Designing a nanobody against a Paenibacillus YlbF/YmcA protein

The target is the Paenibacillus protein annotated as control of competence regulator ComK, YlbF/YmcA, or possibly one domain of it. The site is a helical surface where aromatic and aliphatic side chains lie among polar and charged ones.

Target sequence: MQNSLEINIDPLVRARLKSLHSNLTNTDTDFLRFSNEAIQHYKAIREALPDNLQHTFFLYENAQSSKQTLLESKIYLHGFKDAIYLFEELHSSRF

Starting nanobody (VHH) sequence: EVQLLESGGGLVQPGGSLRLSCAASGFTFNTVGMSWVRQAPGKGPEWVSGINLRTGSTYYADSVKGRFTISRDNSKNTLYLQMNSLRAEDTAVYYCARQTVYGSADEYEYRGQGTLVTVSS

A model of the two together, with the target as the first chain:
């Protein structure tokens, strides 16, 4: 049996994460505070960055972004799978 | 699955200009870092410029700062490098490269043949 659920769920996960990120920026004061603090310090670093560190910081920034995106997707997917597994367990218990 | 196709290279005189293009497919274009990397005859790869496609932040090697401009068109999944004030030392094969996903030993994925830029009188 092909595992087609994983193939079909990826666009759903991406759409939900985009929606959840948008909601956080509107409703969570701690998320906003940390986001603003990070932006402030990022700007200071970019302005002071010497020429010989441009490539290194580019690699760092993009690796961190990629890592965060990957982590978010996997956490969401596992939560989704856990919920399905729980409902299957409840069905099996009533068997 | 990931495909990168460079174009726009050619023979140009010193002081001239060229615009390189990189057509990308097979991944979500605006979620990765991308770079131009060049390799001159007999030399190792040299990073030229990078862009974070999510934020638009741009980065340049000192050797090209002020002369080259990296850009993108997200609607066409295309990366560009505008090269002005070209010099003989800019002669190289130019590759676009996607930054490797976390956990790989390589920093970049190279999928195309590159495009040759020759700066000569």
């Amino acid at each position: 049996m092909q595992n087609s659920l994983e193939i079909n769920i990826d666009p759903l996960v991406r759409a939900r994460l985009k929606s959840l990120h948008s909601n956080l920026t509107n409703t969570d004061t701690d998320f906003l505070r940390f986001s603003n603090e990070a932006i402030q310090h990022y700007k200071a670093i970019r302005e002071a960055l010497p020429d010989n560190l441009q490539h290194t910081f580019f690699l760092y920034e993009n690796a961190q972004s990629s890592k965060q995106t990957l982590l978010e997707s996997k956490i969401y997917l596992h939560g989704f799978k856990d919920a399905i597994y729980l409902f299957e367990e409840l069905h099996s218990s009533r068997f | 699955e990931v495909q990168l196709l460079e174009s726009g290279g050619g023979l140009v005189q010193p002081g001239g200009s060229l615009r390189l293009s990189c057509a990308a497919s097979g991944f979500t274009f605006n979620t990765v870092g991308m770079s131009w990397v060049r390799q001159a005859p007999g030399k190792g790869p040299e990073w030229v410029s990078g862009i974070n496609l999510r934020t638009g932040s741009t980065y340049y090697a000192d050797s090209v700062k002020g002369r080259f401009t990296i850009s993108r068109d997200n609607s066409k999944n295309t990366l560009y490098l505008q090269m002005n004030s070209l010099r003989a030392e800019d002669t190289a094969v130019y590759y676009c490269a996607r930054q490797t996903v976390y956990g790989s030993a390589d920093e970049y994925e190279y999928r195309g043949q590159g495009t040759l830029v020759t700066v000569s009188s």

All structures and effects on binding here are computed estimates, not measurements. Numbering runs sequentially along each chain, and residues belong to the binder unless marked as the target's.

At the start, framework W47, CDR2 Y59 and CDR3 Y108 gather around target F58. Y59 also hydrogen-bonds to target Y42, R46 and E61, while framework K65 forms a salt bridge with target D51. Each variant is made from and compared with the baseline, the best design so far, and its edits carry forward only if it becomes the new baseline.

Problem: Is Q99H+E109D predicted to lose or gain affinity?

Solution: Neither. In CDR3, Q99 touches target L59 and hydrogen-bonds to its backbone, whereas H99 rests against target F58, perhaps an even trade. Position 109 has no lasting target contact before or after.

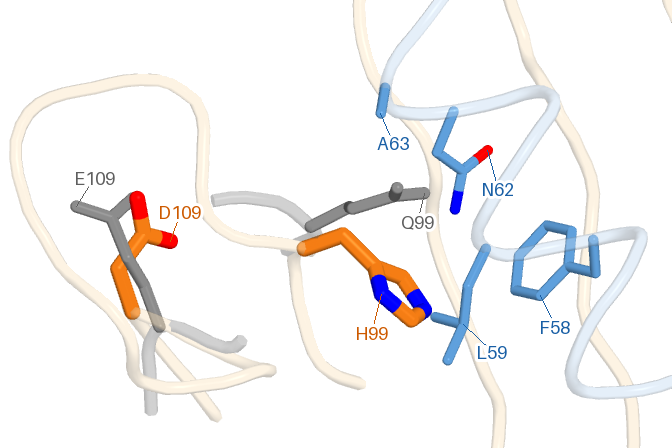
Q99H+E109D near target F58, L59 and N62, with old side chains gray, new ones orange and target residues blue. Only one of the repeated predictions is pictured each time, with dashes for its possible hydrogen bonds; the text goes by what most predictions agree on, which may be fewer bonds.

Problem: Would R54K+Y108R make the binder better?

Solution: Probably not; it looks unchanged. CDR2 position 54 gives up its hydrogen bond to target T69, and position 108 lets go of target H55, F58 and L59. These contacts may be dispensable, or offset by new packing of S35 on target F58 and N52 on target E61.

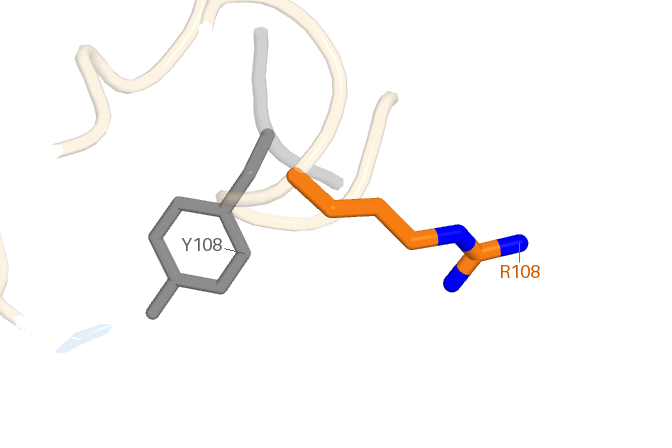
Y108R, with the old binder laid onto the new pose.

Problem: Is M34A+R54K expected to enhance or reduce affinity?

Solution: It is expected to enhance affinity, and becomes the baseline. CDR1 position 34 only grazes target F58 before and after, while K54 trades the bond to target T69 for packing on target S65. Nearby, F29, V32 and S35 gain contacts with target R14, S65 and F58, respectively. The smaller alanine may let CDR1 settle differently, though neither edit is tested alone.

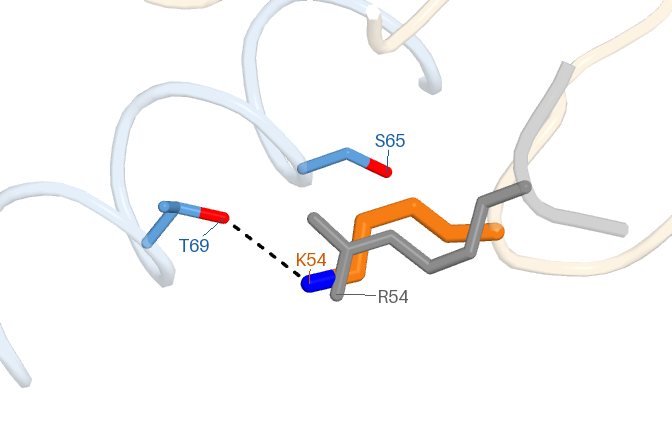
R54K beside target S65 and T69.

Problem: Does N30Y+V32Y improve predicted affinity?

Solution: No, predicted affinity drops. In CDR1, Y30 keeps a hydrogen bond to target R14 and adds packing there, while position 32 shifts from target S65 to S66. CDR3 V101 loses target T69 and L70, so the rings may displace more useful packing than they supply.

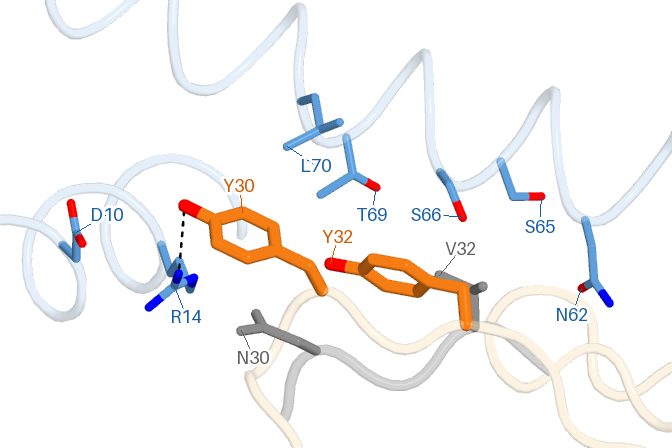
N30Y+V32Y near target R14, S65, S66, T69 and L70.

Problem: Does I51L+Y108F lose or gain modelled affinity?

Solution: Neither. CDR2 position 51 still only brushes target F58, and position 108 has no stable contact in this baseline or the variant. Conservative edits at such marginal positions seem tolerated.

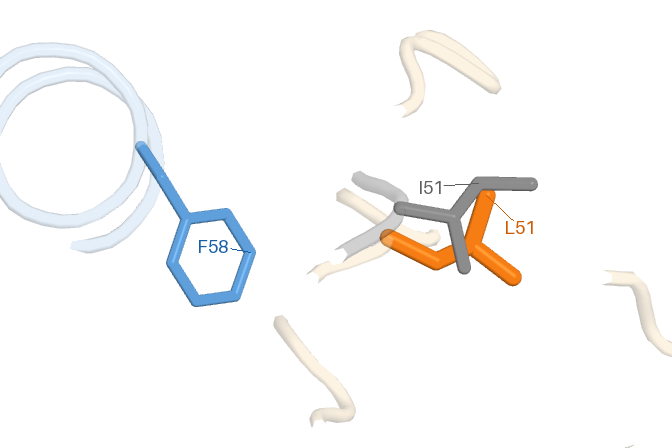
I51L beside target F58.

Problem: Would N30D+G50Y+Y59I make a better binder?

Solution: Probably not; it looks far worse. In the baseline, N30 bonds to target R14, and Y59 bonds to target Y42 and E61 while lying against target R46, F57 and F58. Isoleucine lacks that ring and hydroxyl, and a tyrosine at CDR2 position 50 might crowd target F58. The variant cannot be placed reliably, so these reasons are conjecture.

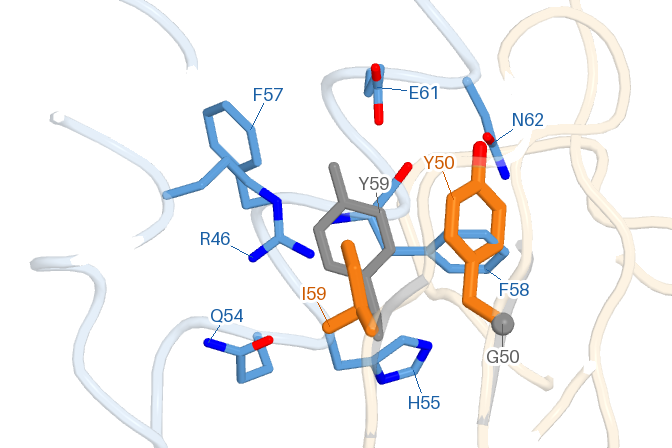
G50Y+Y59I laid onto the baseline pose, near target R46, F57, F58 and E61.

Problem: Should A34M+T100D be expected to raise or lower affinity?

Solution: It is expected to lower affinity. CDR3 position 100 loses only a glancing contact with target S66. M34 hardly reaches target F58, yet the F29, V32 and S35 contacts that arrived with A34 disappear. This suggests an indirect benefit of alanine, although T100D may share the blame.

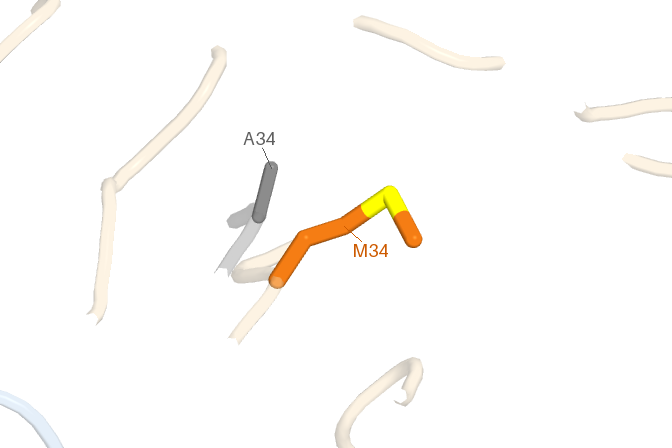
A close-up of A34M.

Problem: Does I51V+N52L+S57T improve computed affinity?

Solution: No, computed affinity falls. In CDR2, L52 packs against target F58, E61 and N62 but cannot make asparagine's hydrogen bonds to target N62 and S65. Position 57 loses its bond to target Y42, T55 releases target E61, and position 51 stays marginal. Greasy contact seems a poor substitute for this polar network.

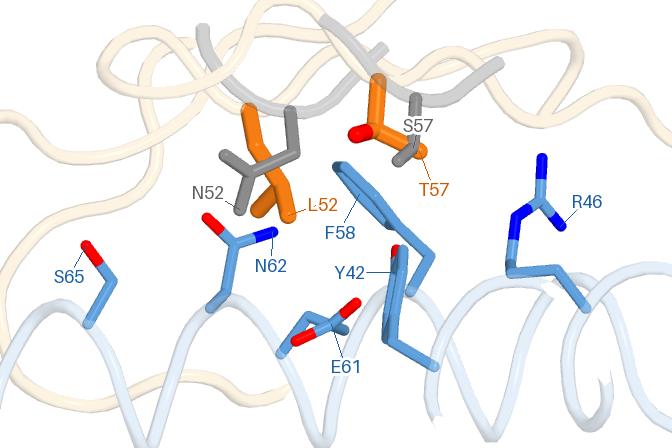
N52L+S57T near target Y42, E61, N62 and S65.

Problem: Is N30Q+I51M+Y59L predicted to gain or lose affinity?

Solution: It is predicted to lose affinity. The binder's L59 lies against target Q54, H55 and F58, without tyrosine's bonds to target Y42 and E61. Q30 exchanges the bond to target R14 for one from its backbone to target S66, and M51 remains peripheral. The missing tyrosine bonds are a plausible cause.

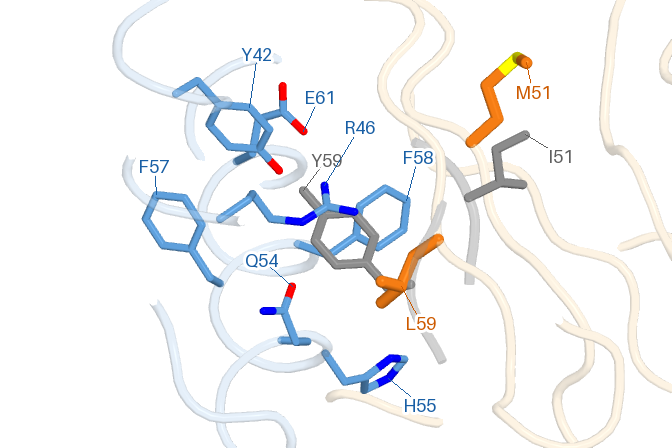
I51M+Y59L near target Y42, Q54, H55, F58 and E61.

Problem: Would F29D+N30Y+V32Y make the binder better?

Solution: Probably, yes, and it becomes the baseline. Where F29 merely touches target R14, D29 adds a salt bridge. Position 30 leaves that arginine to cover target T69 and L70, its backbone bonding to target S66. Y32 extends valine's contact with target S65 to target S66 and T69, hydrogen-bonding to the latter, while CDR3 loses its packing on target T69 and L70. The same tyrosines fare worse without F29D, so aspartate makes the difference in this setting, perhaps by engaging the arginine and freeing Y30.

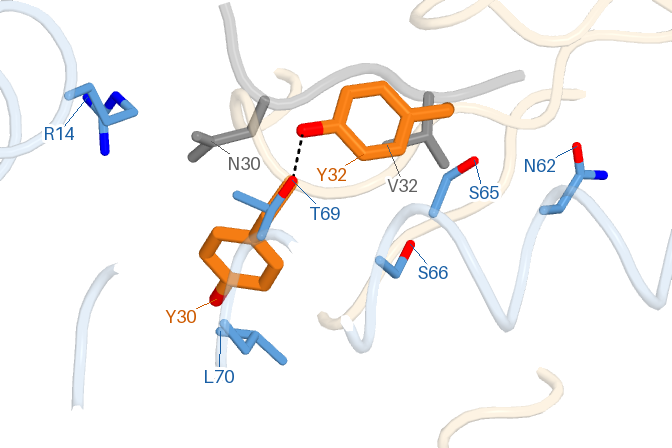
N30Y+V32Y among target R14, S65, S66, T69 and L70.

Problem: Is Y30Q+T58E+Y59V expected to enhance or reduce affinity?

Solution: A large reduction is expected. Q30 only skims target T69 and L70, and CDR2 E58 loses the backbone bond to target R46. V59 still touches target R46 and F58 but cannot bond to target Y42 or E61. Removing both rings probably weakens two patches at once.

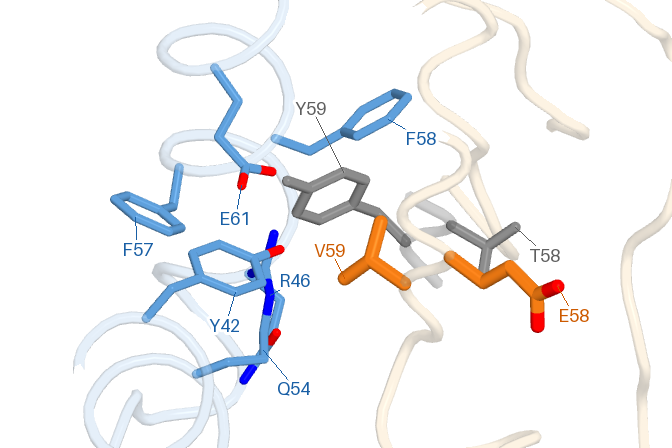
T58E+Y59V near target Y42, R46, F58 and E61.

Problem: Does G33F+T55R+Y59Q improve predicted affinity?

Solution: No, predicted affinity drops sharply, and no trustworthy pose shows why. Phenylalanine may not fit where CDR1 G33 approaches target F58 and N62, arginine may disrupt the bond from T55 to target E61, and glutamine lacks the aromatic face of Y59.

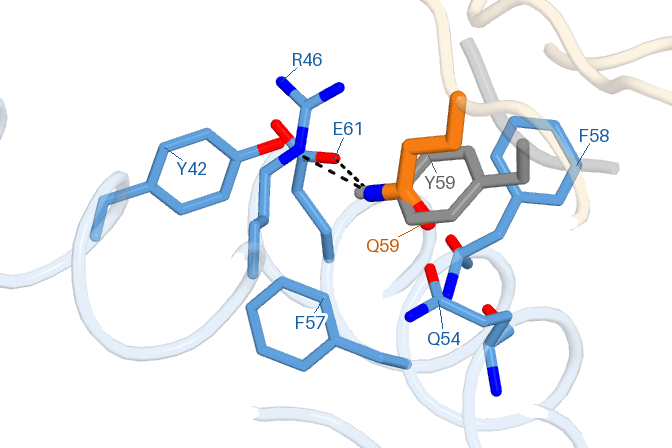
Y59Q near target Y42, F57, F58 and E61.

Problem: Does S57E+Y59E+Q99T lose or gain modelled affinity?

Solution: It loses a great deal of modelled affinity. Baseline S57 and Y59 both bond to target Y42 and E61, while Q99 hardly touches the target. Two glutamates might repel target E61, but the pose is too uncertain to confirm this.

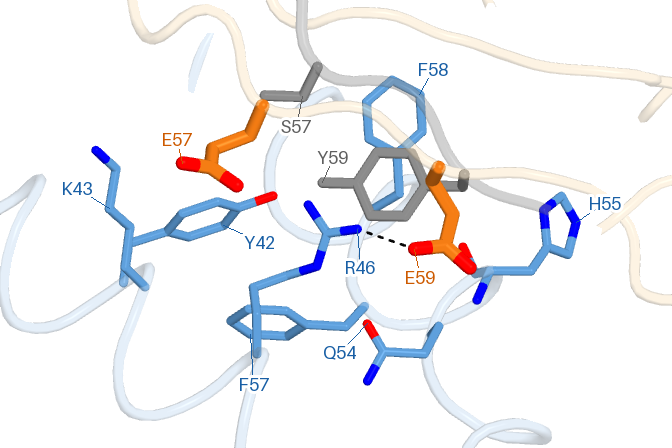
S57E+Y59E near target Y42, R46 and F58.

Problem: Would Y32T+N52H make a better binder?

Solution: Probably not; it looks far worse. T32 bonds to target S66 but no longer reaches target T69, and H52 bonds to target E61 and S65 but not N62. The D29 salt bridge and the Y30 backbone bond also vanish, suggesting a loosened CDR1 that renewed CDR3 packing cannot make up for.

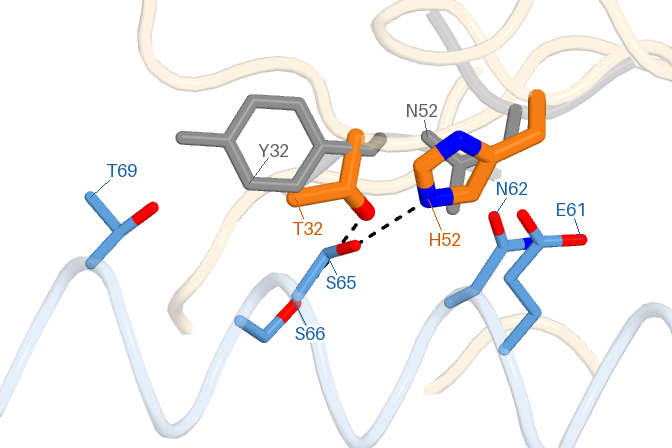
Y32T+N52H near target E61, N62, S65, S66 and T69.

Problem: Is K54A+S57R+Y59R expected to enhance or reduce affinity?

Solution: It is expected to reduce affinity greatly. Alanine cannot make the hydrogen bond that baseline K54 now forms with target T69, and the arginines might repel target R46 and break the bonds to target Y42 and E61. Without a dependable pose, this remains a guess.

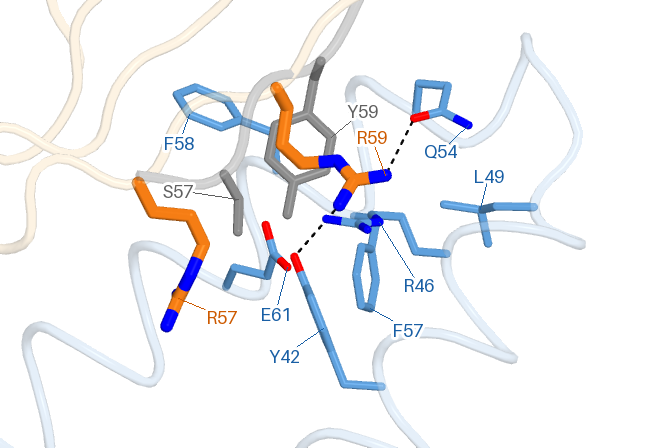
S57R+Y59R near target Y42, R46, F58 and E61.

Problem: Does Y32N+I51M improve computed affinity?

Solution: No, computed affinity falls steeply. N32 touches target S65 and bonds to target S66 but gives up target T69, while Y30 slips from target L70 toward R14. Position 51 only grazes target F58 either way, so the lost ring is the likelier cause, though the edits are not separated.

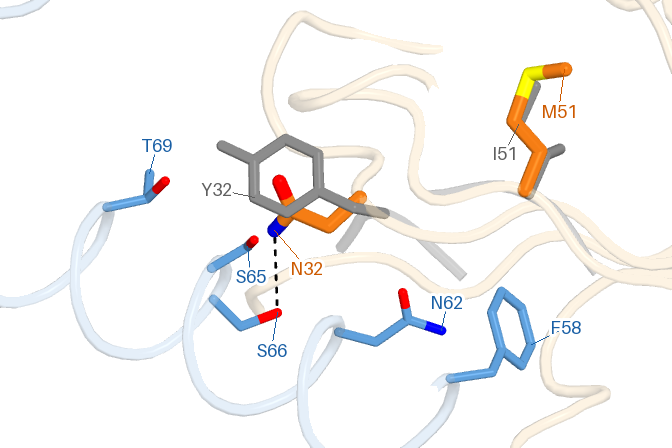
Y32N+I51M near target F58, S65, S66 and T69.

Problem: Is Y32T+K54E+T58L predicted to lose or gain affinity?

Solution: It is predicted to lose affinity. Positions 32 and 54 both surrender hydrogen bonds to target T69, bonding instead to target S66 and S65, respectively. L58 keeps the backbone bond to target R46. Y30 again leaves target S66 and L70, which suggests that Y32 helps hold it in place.

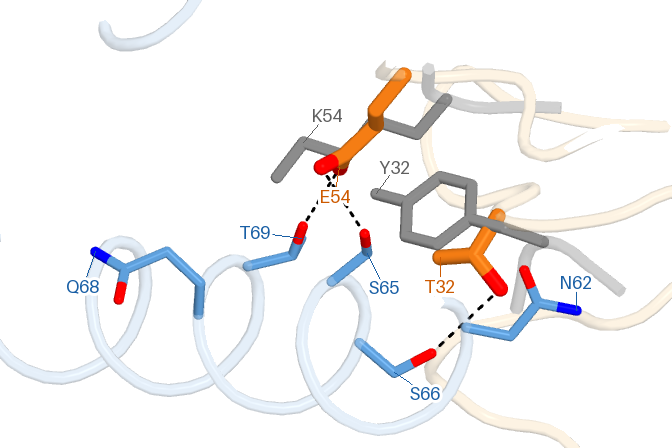
Y32T+K54E near target S65, S66 and T69.

The best design overall carries F29D+N30Y+V32Y+M34A+R54K. It is predicted to be far better than the starting nanobody, with moderate confidence in its modelled interface.

Final sequence: EVQLLESGGGLVQPGGSLRLSCAASGFTDYTYGASWVRQAPGKGPEWVSGINLKTGSTYYADSVKGRFTISRDNSKNTLYLQMNSLRAEDTAVYYCARQTVYGSADEYEYRGQGTLVTVSS

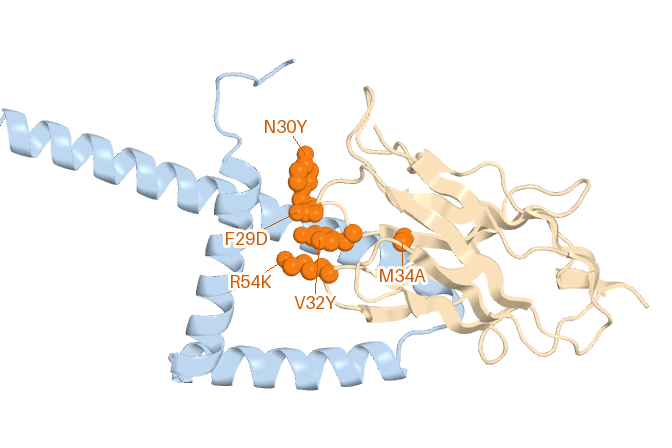
The whole final complex, with the target pale blue, the binder pale orange and side chains that differ from the start as orange spheres.

The predictions favor an interface carried by CDR1 and CDR2, supported by framework W47 against target F58 and K65 paired with target D51. In CDR1, they favor aspartate at 29 facing target R14, together with tyrosines at 30 and 32 over target S65, S66, T69 and L70, and probably a small residue at 34. In CDR2, they favor compact polar side chains at 52, 55 and 57 around target E61, and tyrosine at 59, which both covers target F57 and F58 and bonds to target Y42 and E61. CDR3 position 108 appears more tolerant.

They argue against replacing Y59, shrinking Y32, or adding the CDR1 tyrosines without D29. Bulk at 33 or 50 and charge at 57 also look risky, although those edits always accompany the loss of Y59, so their own cost is unknown.